# Minibinder substitutions against the URE2 GST N-terminal domain

The target was the GST N-terminal domain of the transcriptional regulator URE2 from Saccharomyces cerevisiae.

Target sequence: EGYTLFSHRSAPNGFKVAIVLSELGFHYNTIFLDFNLGEHRAPEFVSVNPNARVPALIDHGMDNLSIWESGAILLHLVNKYYKET

Starting binder sequence: MNMKEIIKDVKNATKKYKAKGISEEVIDDFADDIIAIFIKHGLLPKDAEYTKPAIMRVVLMILEN

Predicted starting complex, target first:
């Protein structure tokens, strides 16, 4: 249930997604990838976003649907919100 | 950031394109309108064309449901 946001500590686009998740009242946890350790290039993250970039989102309510790129994530969240209200 | 206006703009675009059926042209145009909306509200930079393929994937999912 809820969402997992993959982000980086210095990523403005990840921060923007987190703000929208919070403002729309969605429940989520955040995983910060350590780019110095190459976690963004690890197979377990590349399976979430083949472009190896953050932000990326998992929608646990939709069979762990993965979505990447901040614009696409934002559209998904806004659409999810308005359909449920 | 004005979430009410963002939601309103996305809702209006969704209604507009759901009325047209699913086609490559509709997916392309809907994605362009979403990018324009998010640029207008400061959620995407002016040069946000790089995100269009990802937005088109989400647009298609919206049109299918």
């Amino acid at each position: 249930e809820g969402y997992t946001l993959f982000s980086h500590r210095s990523a403005p686009n990840g921060f923007k997604v987190a703000i929208v998740l919070s403002e729309l009242g969605f429940h989520y946890n955040t995983i910060f990838l350590d780019f110095n350790l190459g976690e963004h290039r690890a197979p377990e993250f590349v399976s979430v976003n083949p472009n190896a970039r953050v932000p990326a989102l998992i929608d646990h309510g939709m069979d762990n649907l993965s979505i990447w790129e901040s614009g696409a994530i934002l559209l998904h969240l806004v659409n999810k919100y308005y359909k449920e209200t | 950031m004005n979430m009410k206006e963002i939601i309103k703009d996305v809702k209006n675009a969704t209604k507009k394109y759901k009325a047209k059926g699913i086609s490559e042209e509709v997916i392309d145009d809907f994605a362009d309108d979403i990018i324009a909306i998010f640029i207008k509200h400061g959620l995407l930079p002016k040069d946000a064309e790089y995100t269009k393929p990802a937005i088109m994937r989400v647009v298609l999912m919206i049109l299918e449901n």

All structures and changes in binding described here were computational predictions, and none was checked by experiment.

## Design 1: I7L/T51E/A54Q

For I7L/T51E/A54Q, predicted binding to the target was higher than for the starting binder. In binder helix 1, Leu7 kept the contacts of Ile7 with target Val78 and Tyr81, reached Leu24 and Tyr82, and hydrogen-bonded to Tyr82 through its backbone.

In helix 3, Thr51 had only grazed the target, whereas Glu51 hydrogen-bonded to the target's Ser70 side chain and the backbone of Ser70, Gly71 and Ala72. A carboxylate suits the start of a helix like this one, although target Glu69 put a like charge nearby. Binder Gln54 kept the alanine's contact with Glu69 and added target Trp68. All three substitutions were carried forward, their separate contributions unresolved.

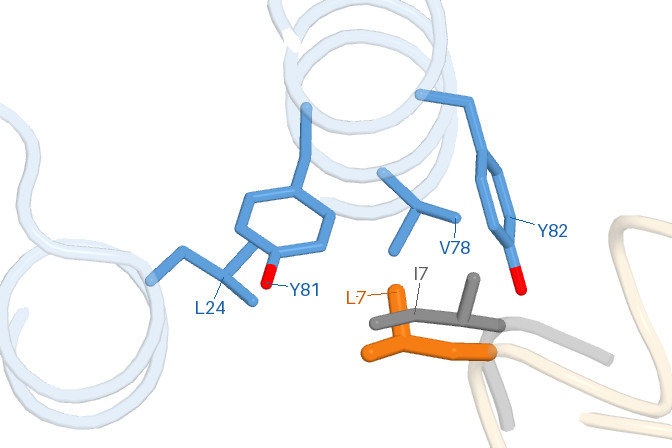
I7L is shown with the old side chain in gray, the new one in orange, and target Leu24, Val78, Tyr81 and Tyr82 in blue. Only one of the repeated predictions is pictured each time, with dashes for its possible hydrogen bonds; the text goes by what most predictions agree on, which may be fewer bonds.

## Design 2: R57Y

Under R57Y, the modelled interface became much weaker than in the best design so far. Binder Arg57, in helix 3, had hydrogen-bonded to the backbone of Ser66 in a target strand. With tyrosine, the binder sat differently and Tyr57 only brushed target Leu75. The long, flexible arginine may have helped fix the binder's orientation, and it was kept.

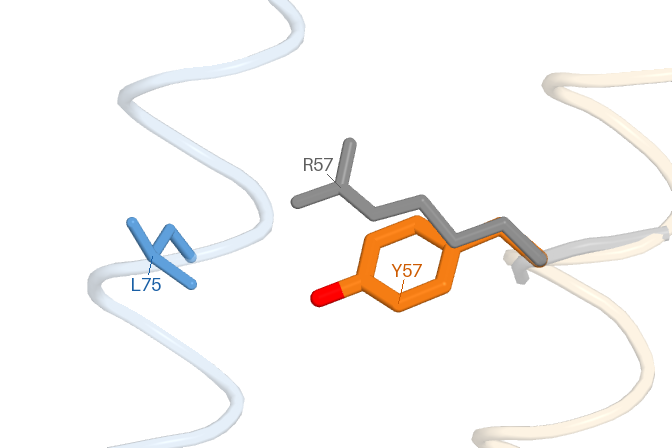
R57Y is shown near target Leu75, with the old binder superimposed on the new pose.

## Design 3: L7A/Q54A/I55T

The binder with L7A/Q54A/I55T was expected to bind far less avidly than the best design so far. Of the leucine's target partners, Ala7 retained only Tyr81, while Ala54 still touched target Trp68 and Glu69. In helix 3, Thr55 traded the isoleucine's packing against target Gly71 and Ala72 for hydrogen bonds to Glu69. Reduced nonpolar coverage was a plausible cause, but no single substitution could be blamed, and none was kept.

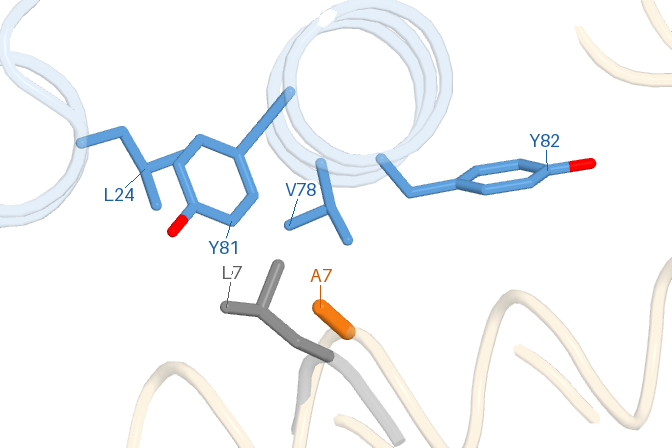
L7A is shown with target Leu24, Val78, Tyr81 and Tyr82.

## Design 4: K11M/Y50K/I62L

For K11M/Y50K/I62L, predicted binding was lower. Binder Met11 lay against target Tyr82 as the lysine had, Lys50 lost the tyrosine's faint contact with target Glu69, and Leu62 kept target Asn79 but left Leu75. Binder Glu51 also lost its hydrogen bonds to target Ser70. These losses may have added up, and the set was discarded.

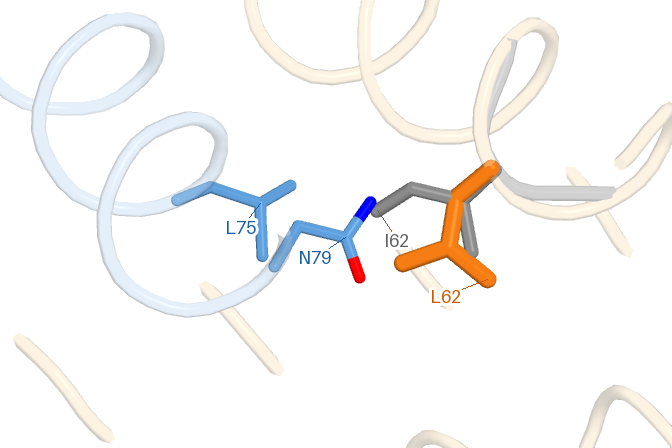
I62L is shown with target Leu75 and Asn79.

## Design 5: V59L

Under V59L, the computed interface became neither clearly stronger nor weaker. Val59, in binder helix 3, had scarcely reached target Leu75, and the longer leucine rested against it. However, the binder's neighboring Val58 lost contact with target Ala72, which may have offset the gain. Val59 was retained.

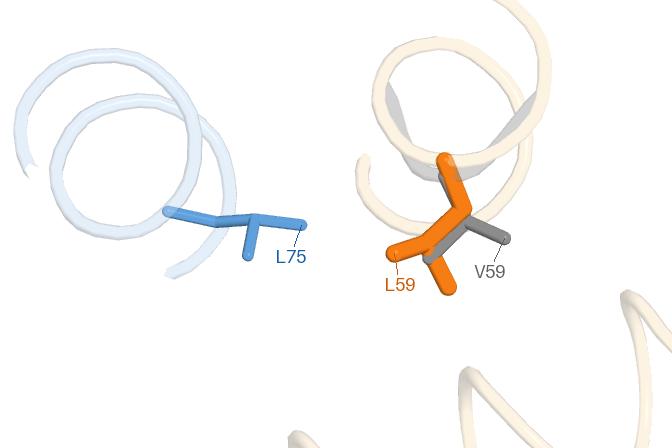
V59L is shown beside target Leu75.

## Design 6: L7I

The binder with L7I was expected to bind about as avidly as the best design so far. The restored isoleucine touched target Tyr81 but lacked the leucine's contacts with Leu24, Val78 and Tyr82. This suggested that either large aliphatic residue sufficed, and that I7L alone did not account for the gain in design 1. Leu7 stayed.

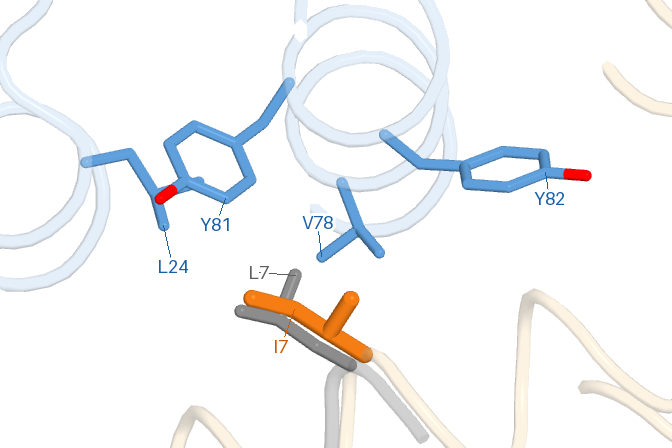
L7I is shown with target Leu24, Val78, Tyr81 and Tyr82.

## Design 7: I62H

For I62H, predicted binding held roughly steady. Near the end of binder helix 3, Ile62 had touched target Leu75 and Asn79, whereas histidine touched only Asn79. The Leu75 contact therefore seemed dispensable from this position, and its loss alone was unlikely to explain design 4. Ile62 was kept.

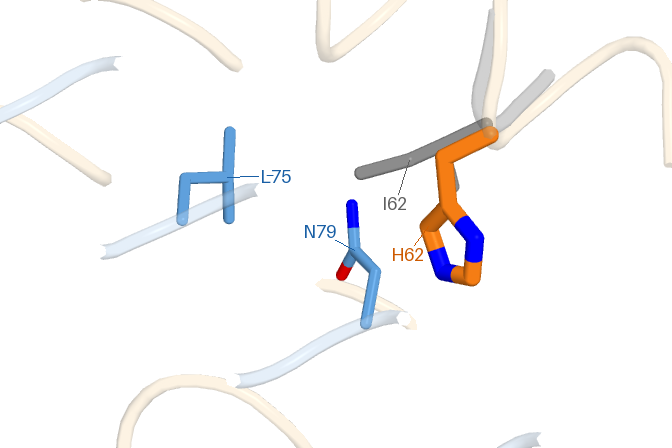
I62H is shown with target Leu75 and Asn79.

## Design 8: V10W

Under V10W, the interface was predicted to become much weaker. Val10, in binder helix 1, had rested on target Val78, and tryptophan spread to Leu75, Asn79 and Tyr82 as well. Meanwhile, binder Leu7 lost target Leu24 and Val78, and binder Met3 lost target Val20. The bulky ring probably made its contacts at the expense of its neighbors' fit. Val10 remained.

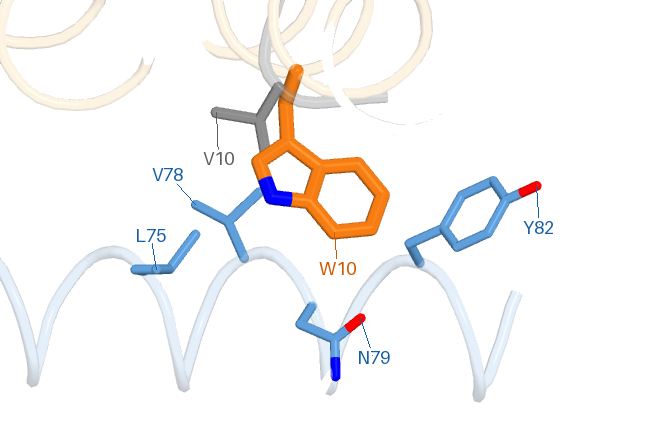
V10W is shown among target Leu75, Val78, Asn79 and Tyr82.

## Design 9: E51S

The binder with E51S was predicted to bind about as avidly as the best design so far. Serine gave up the glutamate's hydrogen bonds to target Ser70, Gly71 and Ala72 and formed one with Glu69. That bond, along with relief of the repulsion from Glu69, may have balanced the loss. Glu51 was retained.

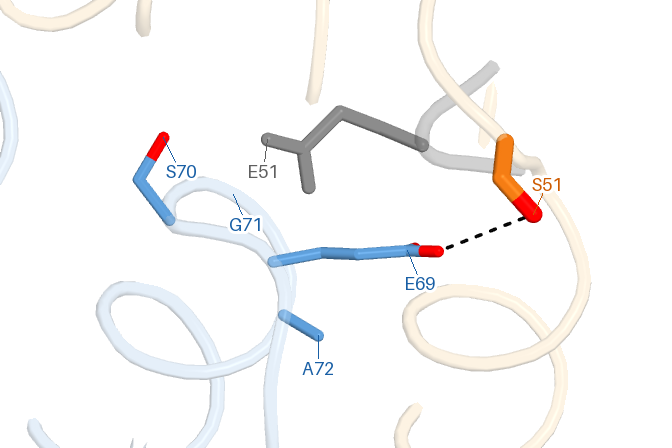
E51S is shown with target Glu69, Ser70, Gly71 and Ala72.

## Design 10: Y50R

For Y50R, computed binding was essentially unchanged. Tyr50, in binder helix 3, had made only glancing contact with target Glu69. Arginine formed a salt bridge with it but also lay against the target's positively charged Arg53, so attraction and repulsion may have cancelled. The substitution was not kept.

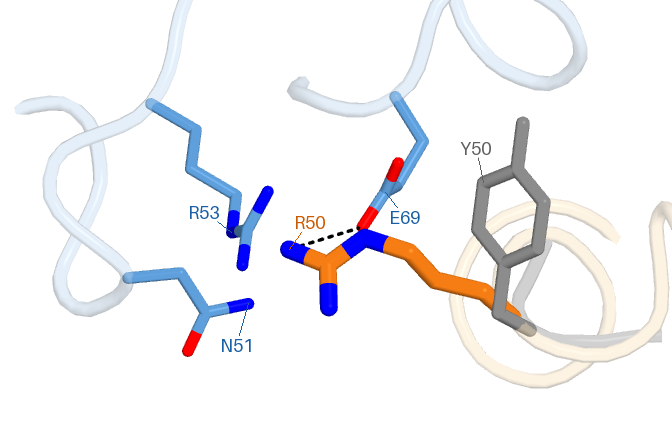
Y50R is shown with target Asn51, Arg53 and Glu69.

## Design 11: E51N

Under E51N, the modelled interface stayed about as strong. Of the glutamate's hydrogen bonds, binder Asn51 preserved only that to the backbone of target Gly71, but it also removed the like charge beside target Glu69. As with serine, a neutral polar residue apparently served equally well. Glu51 stayed.

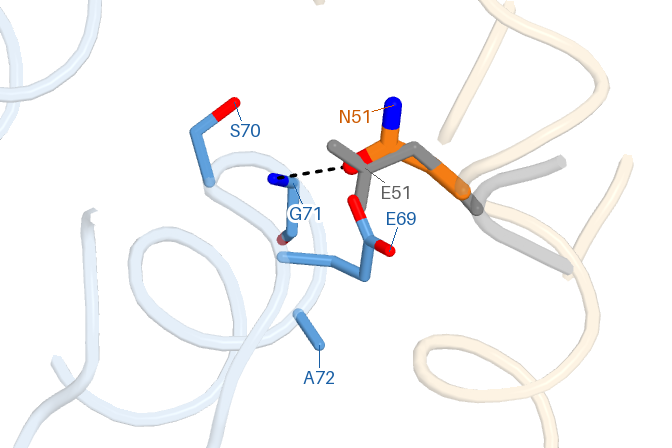
E51N is shown with target Glu69, Ser70, Gly71 and Ala72.

## Design 12: K11L

The binder with K11L was expected to bind more avidly than the best design so far. At this helix 1 position, lysine and leucine both lay against target Tyr82, so no new partner explained the gain. Leucine may have offered the aromatic ring a better nonpolar surface without the cost of partly burying a charge. K11L was carried forward.

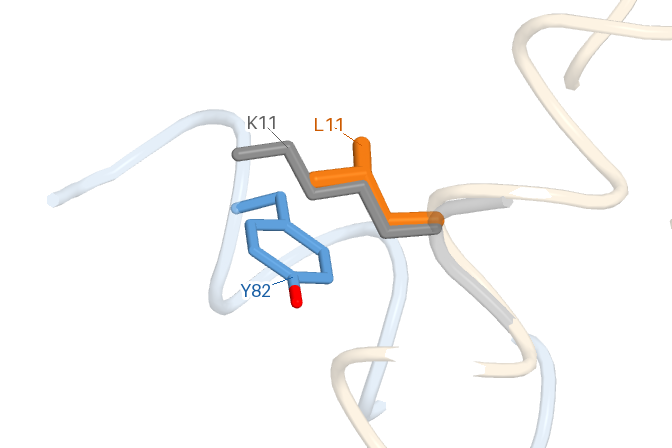
K11L is shown beside target Tyr82.

## Design 13: Y50H

For Y50H, predicted binding stayed about level. In the best design so far, which now carried Leu11, binder Tyr50 rested against target Glu69. The smaller histidine hardly reached it, and binder Glu51 and Val58 lost contacts with target Ala72 and Ile67, respectively. These interactions apparently mattered little. Tyr50 was kept.

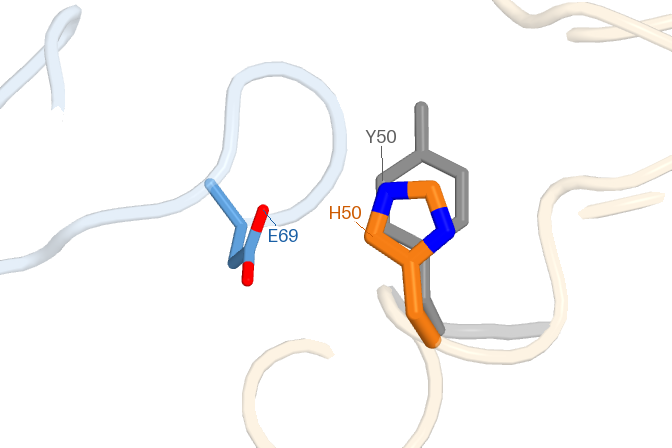
Y50H is shown beside target Glu69.

## Design 14: M56K

Under M56K, the computed interface became slightly stronger. Neither methionine nor lysine at this position in binder helix 3 touched the target consistently, so the contacts did not explain the small gain. M56K was carried forward.

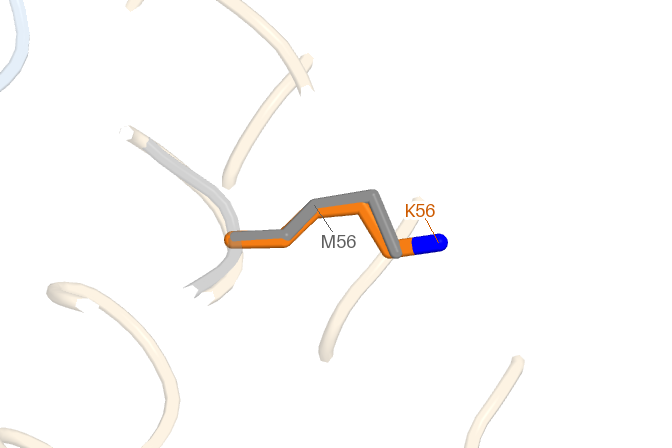
M56K is shown with no target residue near enough to draw.

## Design 15: L44Q

The binder with L44Q was expected to bind less avidly than the best design so far. Leu44, in the loop between binder helices 2 and 3, had covered target Gly71, whereas glutamine only skimmed Gly71 and Lys16. Contacts also shifted around target Tyr82, which lost binder Leu7 and gained Val10 and Thr14. Glycine leaves a shallow patch on a helix, and leucine probably filled it better than a polar amide. Leu44 remained.

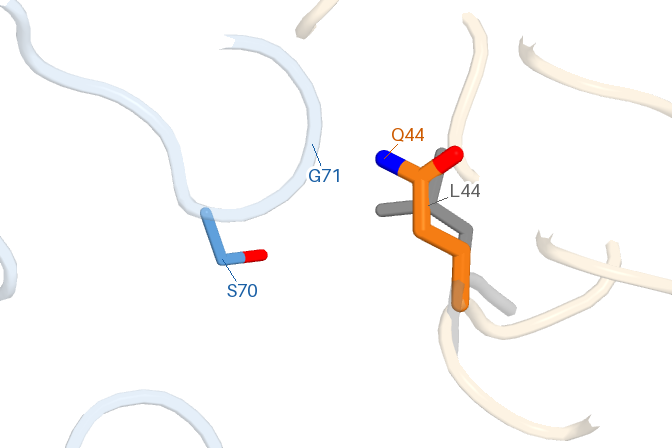
L44Q is shown with target Ser70 and Gly71.

## Design 16: L44Y/Q54M/I62S

For L44Y/Q54M/I62S, predicted binding was far lower. Beforehand, binder Leu44 had touched target Gly71, Gln54 had engaged target Trp68 and Glu69, and Ile62 had met target Leu75 and Asn79. The altered binder could not be placed reliably, so its contacts were unknown and the loss could not be assigned to one substitution. None was kept.

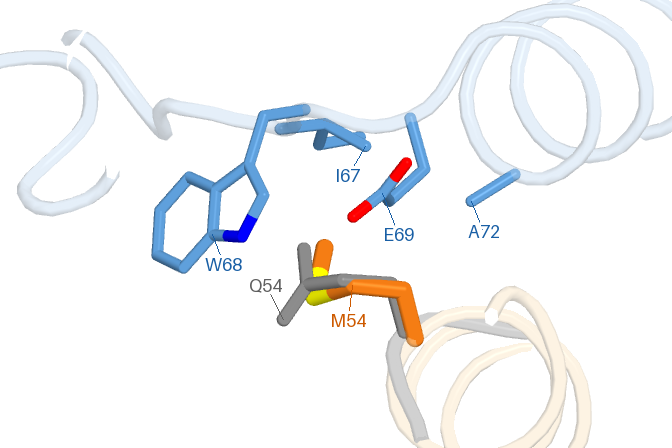
Q54M is shown with target Ile67, Trp68, Glu69 and Ala72.

## Design 17: Q54L

Under Q54L, the interface was predicted to become much weaker. In the best design so far, binder Gln54 lay against target Trp68 and Glu69 and hydrogen-bonded to the Trp68 backbone. With leucine, no dependable arrangement of the complex emerged. Since the starting binder had docked with alanine here, the problem may have been nonpolar bulk against polar backbone as well as the missing bond. That would also fit the methionine in design 16. Gln54 was retained.

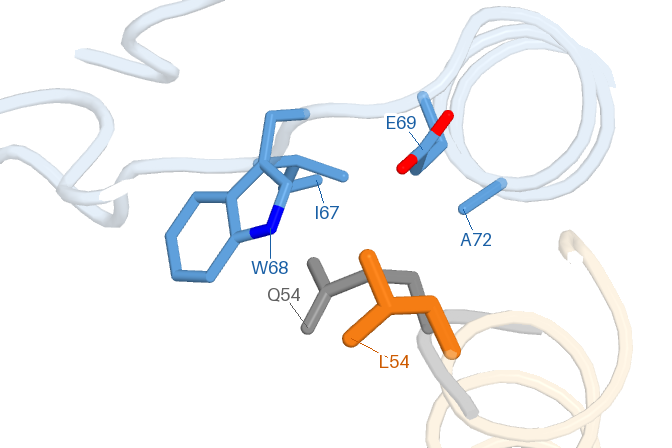
Q54L is shown with target Ile67, Trp68, Glu69 and Ala72.

## The final design and what the target favored

Design 14 was the best overall. It carried I7L/K11L/T51E/A54Q/M56K and was predicted to bind far better than the starting binder, with a confidently modelled interface.

Final binder sequence: MNMKEILKDVLNATKKYKAKGISEEVIDDFADDIIAIFIKHGLLPKDAEYEKPQIKRVVLMILEN

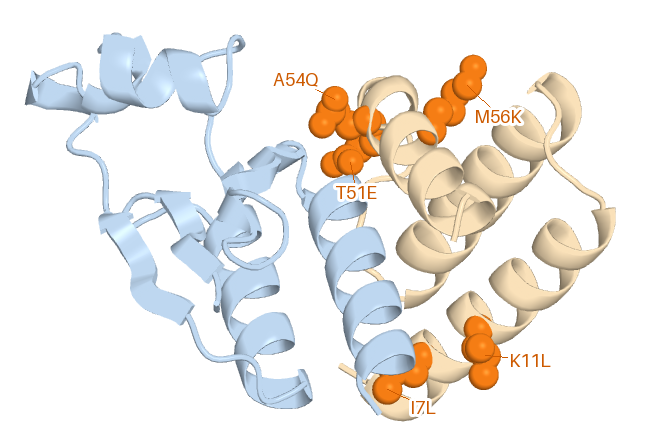
The final complex is shown with the target in pale blue, the binder in pale orange, and side chains that differ from the start as orange spheres.

The predictions favored nonpolar coverage of the target helices: binder leucine or isoleucine at position 7 against target Tyr81, compact Val10 against Val78, Leu11 against Tyr82, and Leu44 against Gly71. Binder Ile34, Phe38, Ile55 and Val58 also covered this surface, though none was varied alone.

Along the target strand, the predictions favored long polar side chains able to reach its backbone, with binder Gln54 bonding to Trp68 and Arg57 to Ser66. Binder position 51 accepted glutamate, serine or asparagine, and positions 50, 59 and 62 tolerated the single substitutions tried. Lysine was slightly preferred to methionine at 56.

The predictions argued against tryptophan at binder position 10, glutamine at 44, leucine at 54 and tyrosine at 57. Added contacts brought no predicted benefit when they came with the loss of a neighbor's packing, as at positions 10 and 59, or with a nearby like charge, as at 50.